Reshaping a nanobody against a ketosteroid isomerase homolog

The surface covered by the starting binder consisted of short stretches of strand and their adjoining loops, where hydrophobic and polar side chains lay close together. It belonged to a ketosteroid isomerase homolog from Parapedobacter, and the binder was a nanobody of 113 residues. All structures and binding effects described here were computed, not measured.

Target sequence: MKTFYSLITLVGLVACNPQGQEGASTIERTVEAFRQALVDADTAALERLTAASLSYGHSSGIVESKEEFIRTLATGASNFLSIRLSDQQITTSGDVAIVRHQLEAETADAGKDPATIRLQVMTVWQRADGQWKLLARQAVR

Starting nanobody: EVQLVESGGGVVQPGGSLRLSCVASRIILSDGLMAWYRQTPGNQRDWLATINSRGSTAYADSVKGRFTVSRDNAKNTVYLQMNSLRPEDTALYYCRDVSDNYWGQGTLVTVSS

Residues are numbered sequentially along each chain, without an antibody numbering scheme. At the outset, the binder's Leu33, in CDR1, rested against the target's Glu106 and Thr116. In CDR2, Asn52 formed hydrogen bonds to Glu106 and the backbone of Leu81, while Ser56 lay against Leu81. The target's Pro114 was met by framework Trp47, Thr50 of CDR2 and Val98 of CDR3, which also touched Ala115. Each design was made from, and compared with, the best sequence so far, called the template.

1. Predicted binding of the target deteriorated after the replacement Ser56Tyr. The small CDR2 serine had touched the target's Leu81, but with tyrosine the nanobody could not be placed reliably on the target. An aromatic ring is ordinarily a reasonable partner for leucine, and the contacts did not explain the loss. The starting sequence remained the template.

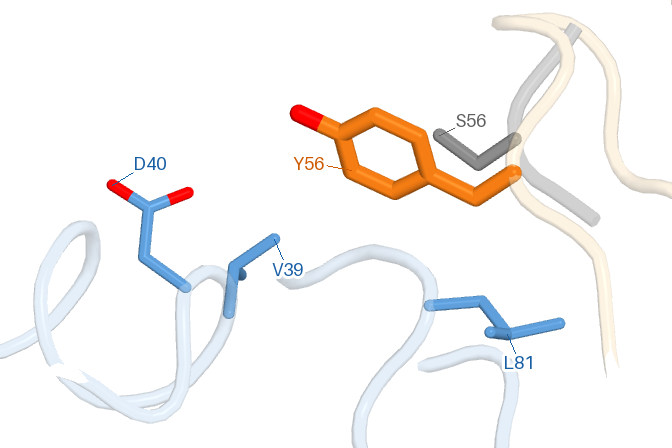
Ser56Tyr is shown with target residues Val39, Asp40 and Leu81; in the close-ups the old side chain is gray, the new one orange and the target's residues blue. Each close-up shows one of several predicted models, with close polar atoms joined by dashes; the discussion ignores those that don't recur across predictions.

2. Introducing Leu33Val, Asn52Arg, Ser56Thr and Ala58Arg into the binder decreased its predicted affinity. No dependable binding arrangement emerged. Valine shortened the side chain facing the target's Glu106 and Thr116, and arginine removed the compact amide that had linked Leu81 and Glu106. Either could have mattered, as could the two other CDR2 changes beside Leu81. None was kept.

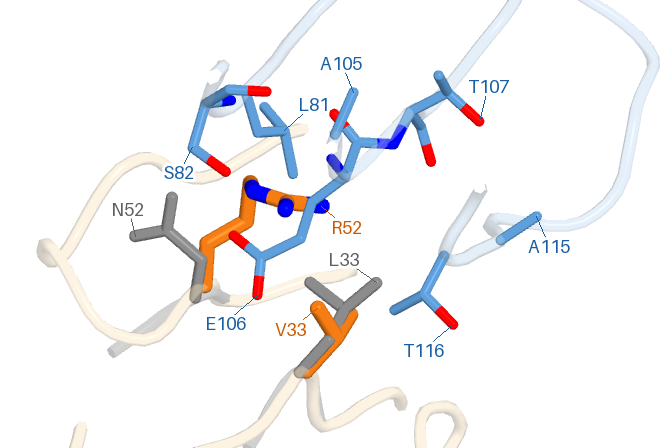
Asn52Arg and Leu33Val, with the variant laid onto the template's pose, are shown near target residues Leu81, Glu106 and Thr116.

3. In the calculations, Leu33Ser, Asn52Thr, Arg96Tyr and Val98Met together appeared to compromise binding. The position of the nanobody was again uncertain. Serine offered less hydrophobic surface than Leu33, and threonine had less reach than Asn52. In CDR3, the replacements altered Val98, which had rested on the target's Pro114 and Ala115, and Arg96, which had only grazed Asp113 and Pro114. Their effects could not be separated, and the template stood.

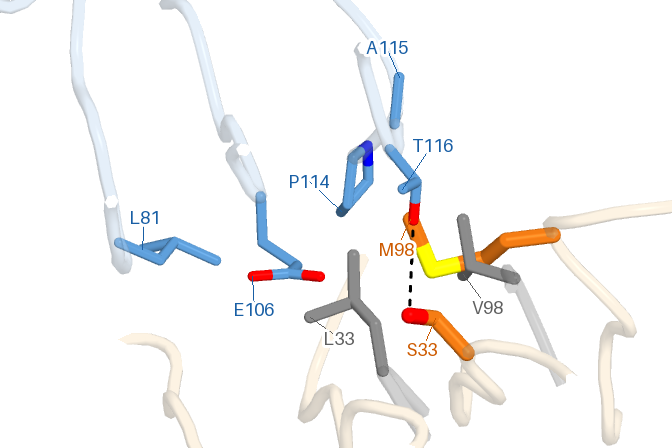
Val98Met and Leu33Ser are shown with target residues Leu81, Glu106, Pro114, Ala115 and Thr116.

4. The Leu33Phe variant's modelled grip on the target was much tighter than before. Leucine had reached the target's Glu106 and Thr116, whereas phenylalanine lay against Leu81, Glu106, Pro114 and Ala115. Its broad, flat ring probably filled space that leucine had left open, joining the nonpolar surfaces of leucine, proline and alanine into one patch. This design became the template.

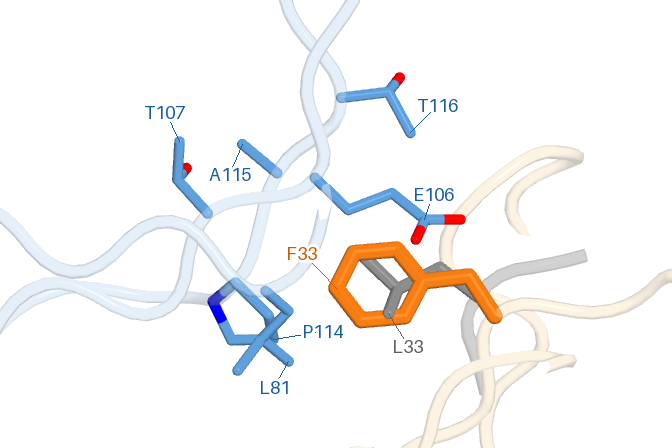
Leu33Phe is shown among target residues Leu81, Glu106, Pro114, Ala115 and Thr116.

5. With Ala35Asn, Arg54Ile, Ser56Tyr and Thr57Asp, the binder was expected to bind far worse. The calculation did not settle on a trustworthy complex. Ala35 of CDR1 had only brushed the target's Pro114. In CDR2, Ser56 had lain against Leu81, Thr57 had skimmed it, and Arg54 had lacked a lasting partner. Bringing polar groups toward nonpolar residues may have been costly, but no single cause could be identified. The replacements were discarded.

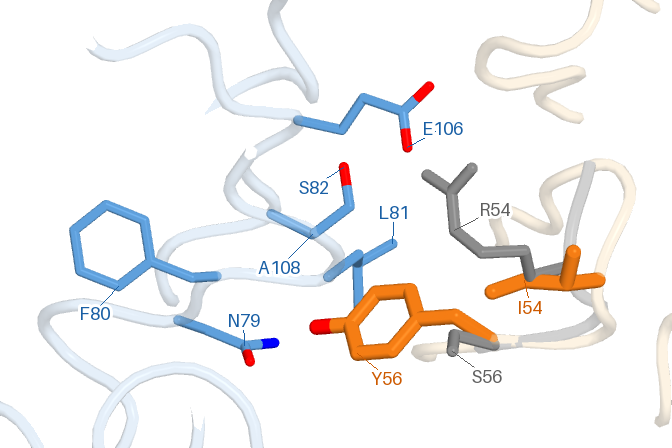
Ser56Tyr and Arg54Ile, with the variant laid onto the template's pose, are shown near target residues Asn79, Leu81 and Ser82.

6. Computed binding improved after Ser56Arg. Serine had touched only the target's Leu81. Arginine kept that contact and extended to a neighboring helix, where it lay against Val39, donated a hydrogen bond to that residue's backbone and formed a salt bridge with Asp40. The gain probably reflected the two parts of arginine: a hydrocarbon stem suited to leucine and valine, and a positive tip suited to aspartate. Arg56 joined Phe33 in the template.

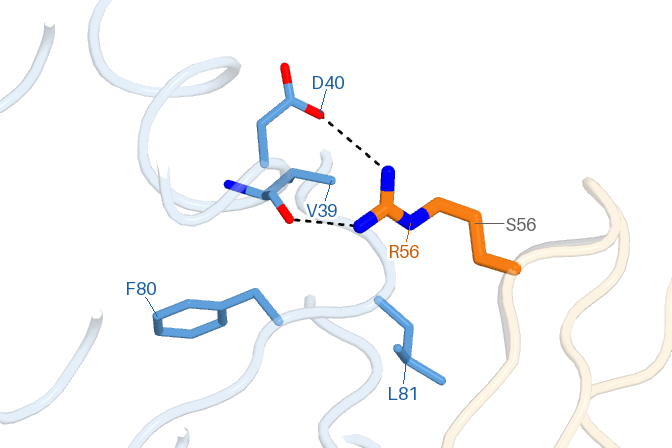
Ser56Arg is shown with target residues Val39, Asp40, Phe80 and Leu81.

7. Introducing Thr50Phe sharply decreased the predicted affinity. Threonine at this CDR2 position had sat against the target's Pro114, and with phenylalanine no convincing complex was obtained. The binder's Phe33, Trp47 and Val98 already surrounded that proline, so there may have been too little room for another ring. Thr50 was retained.

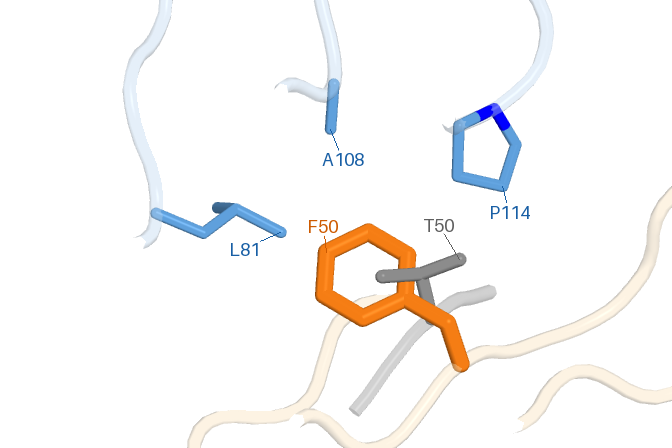
Thr50Phe is shown with target residues Leu81, Ala108 and Pro114.

8. According to the model, Phe33Asn, Ala35Ser, Asn52Arg and Arg96Tyr appeared to compromise binding severely. The nanobody had no well-defined position on the target. The design gave up both the ring that spanned the target's Leu81, Glu106 and Pro114 to Thr116, and the hydrogen-bonding amide of Asn52. These losses seemed likelier causes than the changes at 35 and 96, which had been marginal neighbors of Pro114, although none was isolated. The template was unchanged.

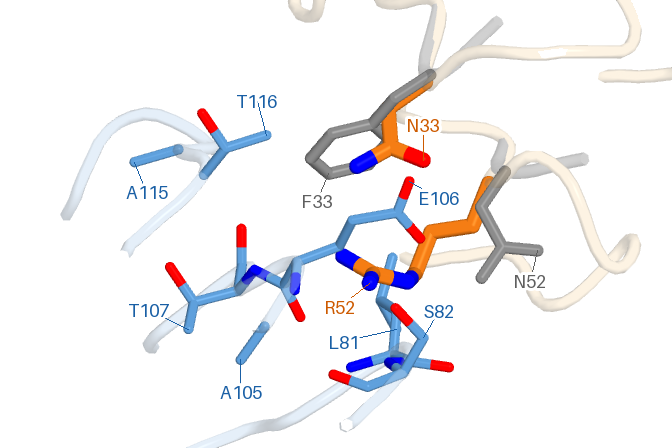
Asn52Arg and Phe33Asn, with the variant laid onto the template's pose, are shown near target residues Leu81, Glu106, Ala115 and Thr116.

9. The variant carrying Leu29Ile, Gly32Ala, Gly55Asp and Ser99Arg had a tighter predicted grip than the template. Positions 29 and 32 in CDR1 and 55 in CDR2 made no persistent contact before or after. In CDR3, Ser99 had scarcely reached the target's Thr116, whereas arginine rested on it and formed a salt bridge with Glu106. This charge pair was the most visible explanation, but the other replacements might have helped by changing loop shape or flexibility. All four passed into the template.

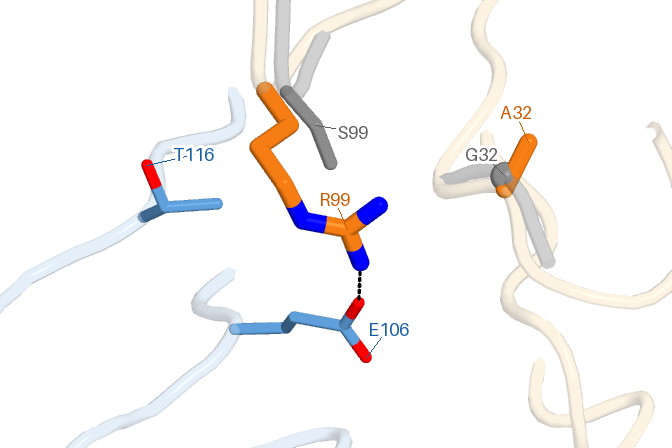
Ser99Arg and Gly32Ala are shown with target residues Glu106 and Thr116.

10. If Arg56Lys, Ala58Gly, Val98Thr and Arg99Lys were made together, the model indicated, the binder would bind much worse. Lys56 kept the salt bridge to the target's Asp40 and the contact with Leu81, but lost Val39. Lys99 held neither Glu106 nor Thr116. The more polar Thr98 lost Ala115 and only brushed Pro114, while position 58 stayed peripheral. The binder's Phe33 also slipped from Thr116. Preserving charge and approximate shape was evidently not enough, though the cost could not be divided among the replacements. The design was set aside.

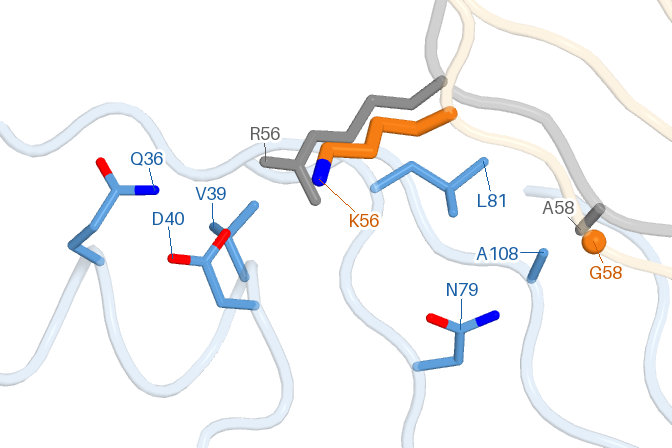
Arg56Lys and Ala58Gly are shown with target residues Val39, Asp40, Asn79, Leu81 and Ala108.

11. Modelled binding deteriorated after Arg56Tyr. Tyrosine covered the target's Val39 and Leu81, as arginine had, but the salt bridge with Asp40 was gone. Unlike in design 1, the ring was accommodated in a defined complex, so bulk alone did not seem to exclude it. The comparison suggested that the positive charge contributed something that packing could not supply. Arg56 stayed.

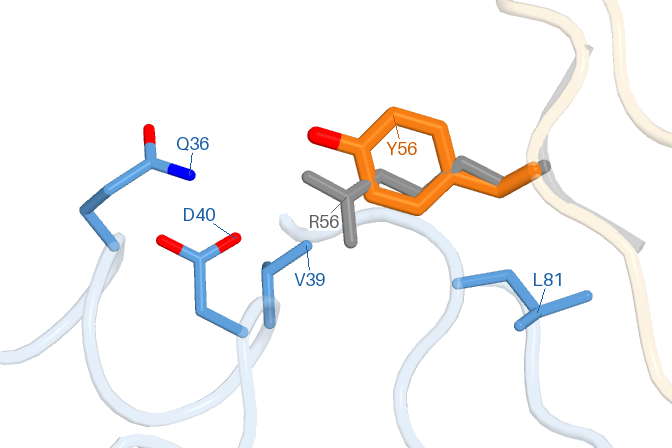
Arg56Tyr is shown with target residues Gln36, Val39, Asp40 and Leu81.

12. Introducing Arg99Phe lowered the computed affinity. Phenylalanine still touched the target's Glu106 and Thr116, but could not pair with the glutamate's negative charge. This single replacement supported the inference that the salt bridge had contributed to the gain in design 9. The template kept Arg99.

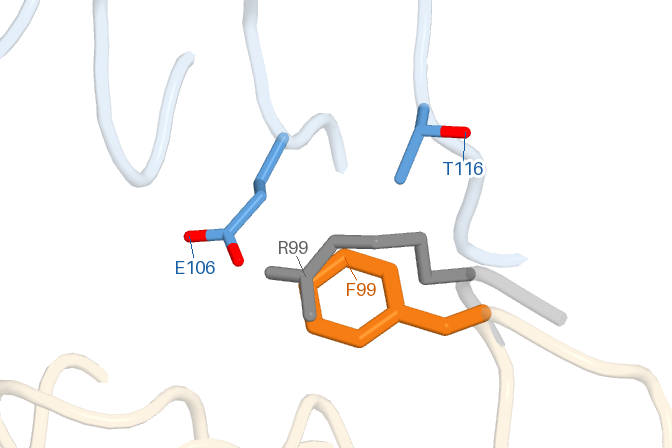
Arg99Phe is shown with target residues Glu106 and Thr116.

13. In the prediction, Asn52Tyr appeared to compromise binding greatly. No reliable complex was found. Asparagine had hydrogen-bonded to both the target's Leu81 backbone and Glu106, and the far larger tyrosine probably could not reproduce that geometry. The earlier designs with arginine or threonine here had also lost ground, although they carried other changes. Asn52 was retained.

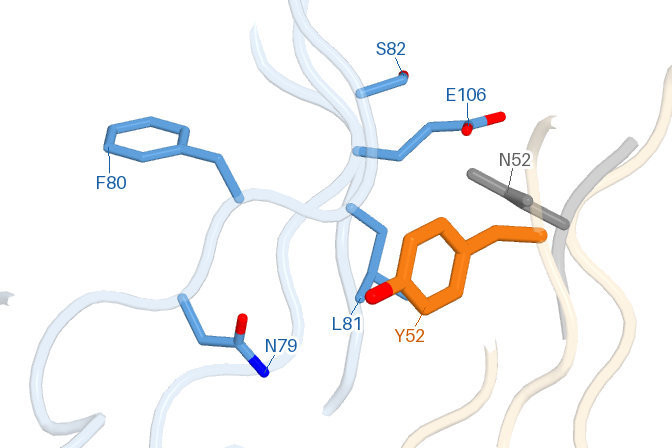
Asn52Tyr, with the variant laid onto the template's pose, is shown near target residues Asn79, Leu81, Ser82 and Glu106.

14. The Thr50Ile variant's predicted grip was looser than before. Isoleucine kept threonine's contact with the target's Pro114 and added Leu81 and Ala108. Elsewhere, the binder's Tyr37 gained a hydrogen bond to Asp113, Trp47 one to the backbone of Lys112, and Arg96 a salt bridge with Asp113. Phe33, however, lost Pro114 and Ala115. The larger side chain may have shifted the target's loop away from that ring, at a cost the new contacts did not repay. The replacement was not adopted.

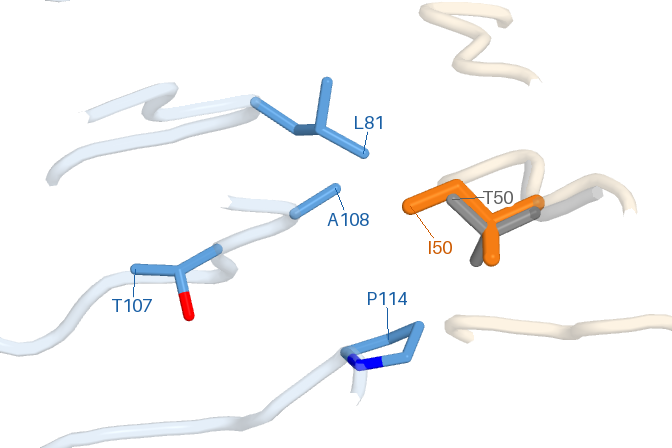
Thr50Ile is shown with target residues Leu81, Thr107, Ala108 and Pro114.

15. With Asp31Leu, the binder was expected to bind about equally well. Neither residue at this CDR1 position engaged the target consistently, which was probably why exchanging a charge for a hydrophobic group mattered so little. The template kept Asp31.

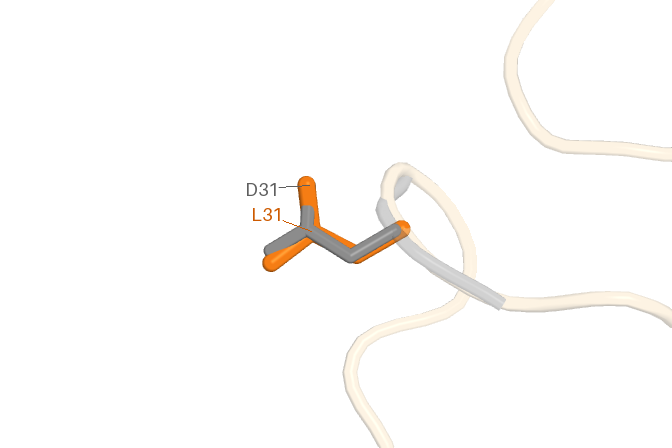
Asp31Leu is shown alone, with no target residue close enough to be drawn.

16. Predicted binding deteriorated markedly after Phe33Trp. Tryptophan still met the target's Leu81, Glu106, Pro114 and Ala115, but no longer Thr116, which phenylalanine had reached in this template. The binder's Val98 lost Ala115 and Arg99 lost Thr116, while Trp47 gained Ala108. The larger ring system apparently overfilled the site and displaced CDR3. Phe33 was retained.

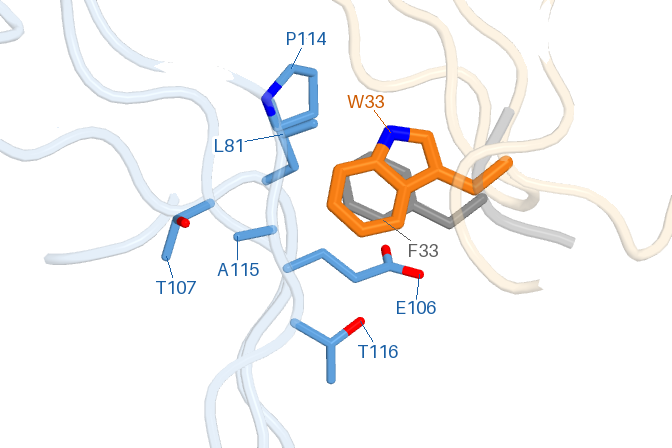
Phe33Trp is shown among target residues Leu81, Glu106, Pro114, Ala115 and Thr116.

The best sequence overall was design 9, which carried Leu29Ile, Gly32Ala, Leu33Phe, Gly55Asp, Ser56Arg and Ser99Arg. It was predicted to bind far better than the starting nanobody, and its interface was modelled with confidence.

Final nanobody: EVQLVESGGGVVQPGGSLRLSCVASRIIISDAFMAWYRQTPGNQRDWLATINSRDRTAYADSVKGRFTVSRDNAKNTVYLQMNSLRPEDTALYYCRDVRDNYWGQGTLVTVSS

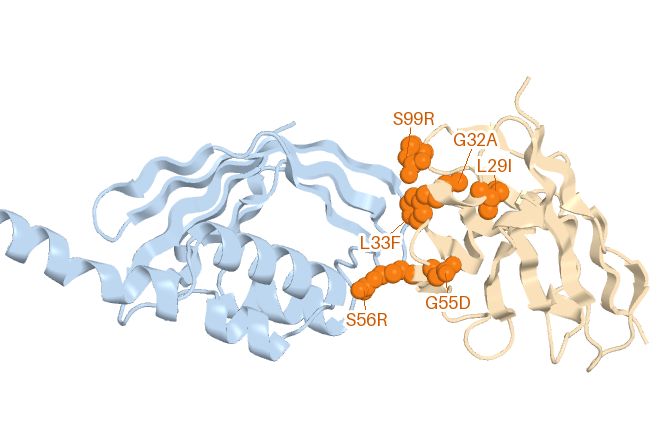
The whole final complex is shown with the target in pale blue, the binder in pale orange and the side chains that differ from the start as orange spheres.

Against this target, the predictions favored a closely fitted hydrophobic center supported by specific polar contacts. At binder position 33 they favored phenylalanine, which spanned the target's Leu81, Glu106, Pro114, Ala115 and Thr116 where leucine seemed too small and tryptophan too large. Trp47, Val98 and a small Thr50 completed the packing around Pro114, with framework Tyr37 beside Asp113. Position 52 called for the compact amide of asparagine, linking the Leu81 backbone and Glu106. Positions 56 and 99 were best served by arginine, which paired with Asp40 and Glu106, respectively, while lying against the neighboring residues.

The predictions disfavored extra bulk at 50 and 52, and aromatic rings in place of either arginine. Lysine at 56 and 99 was tried only within a larger, unfavorable set of changes and could not be assumed equivalent. Added hydrophobicity away from the interface, at 31, brought no predicted benefit, and new contacts were a poor guide when they came at the expense of the packing around Phe33.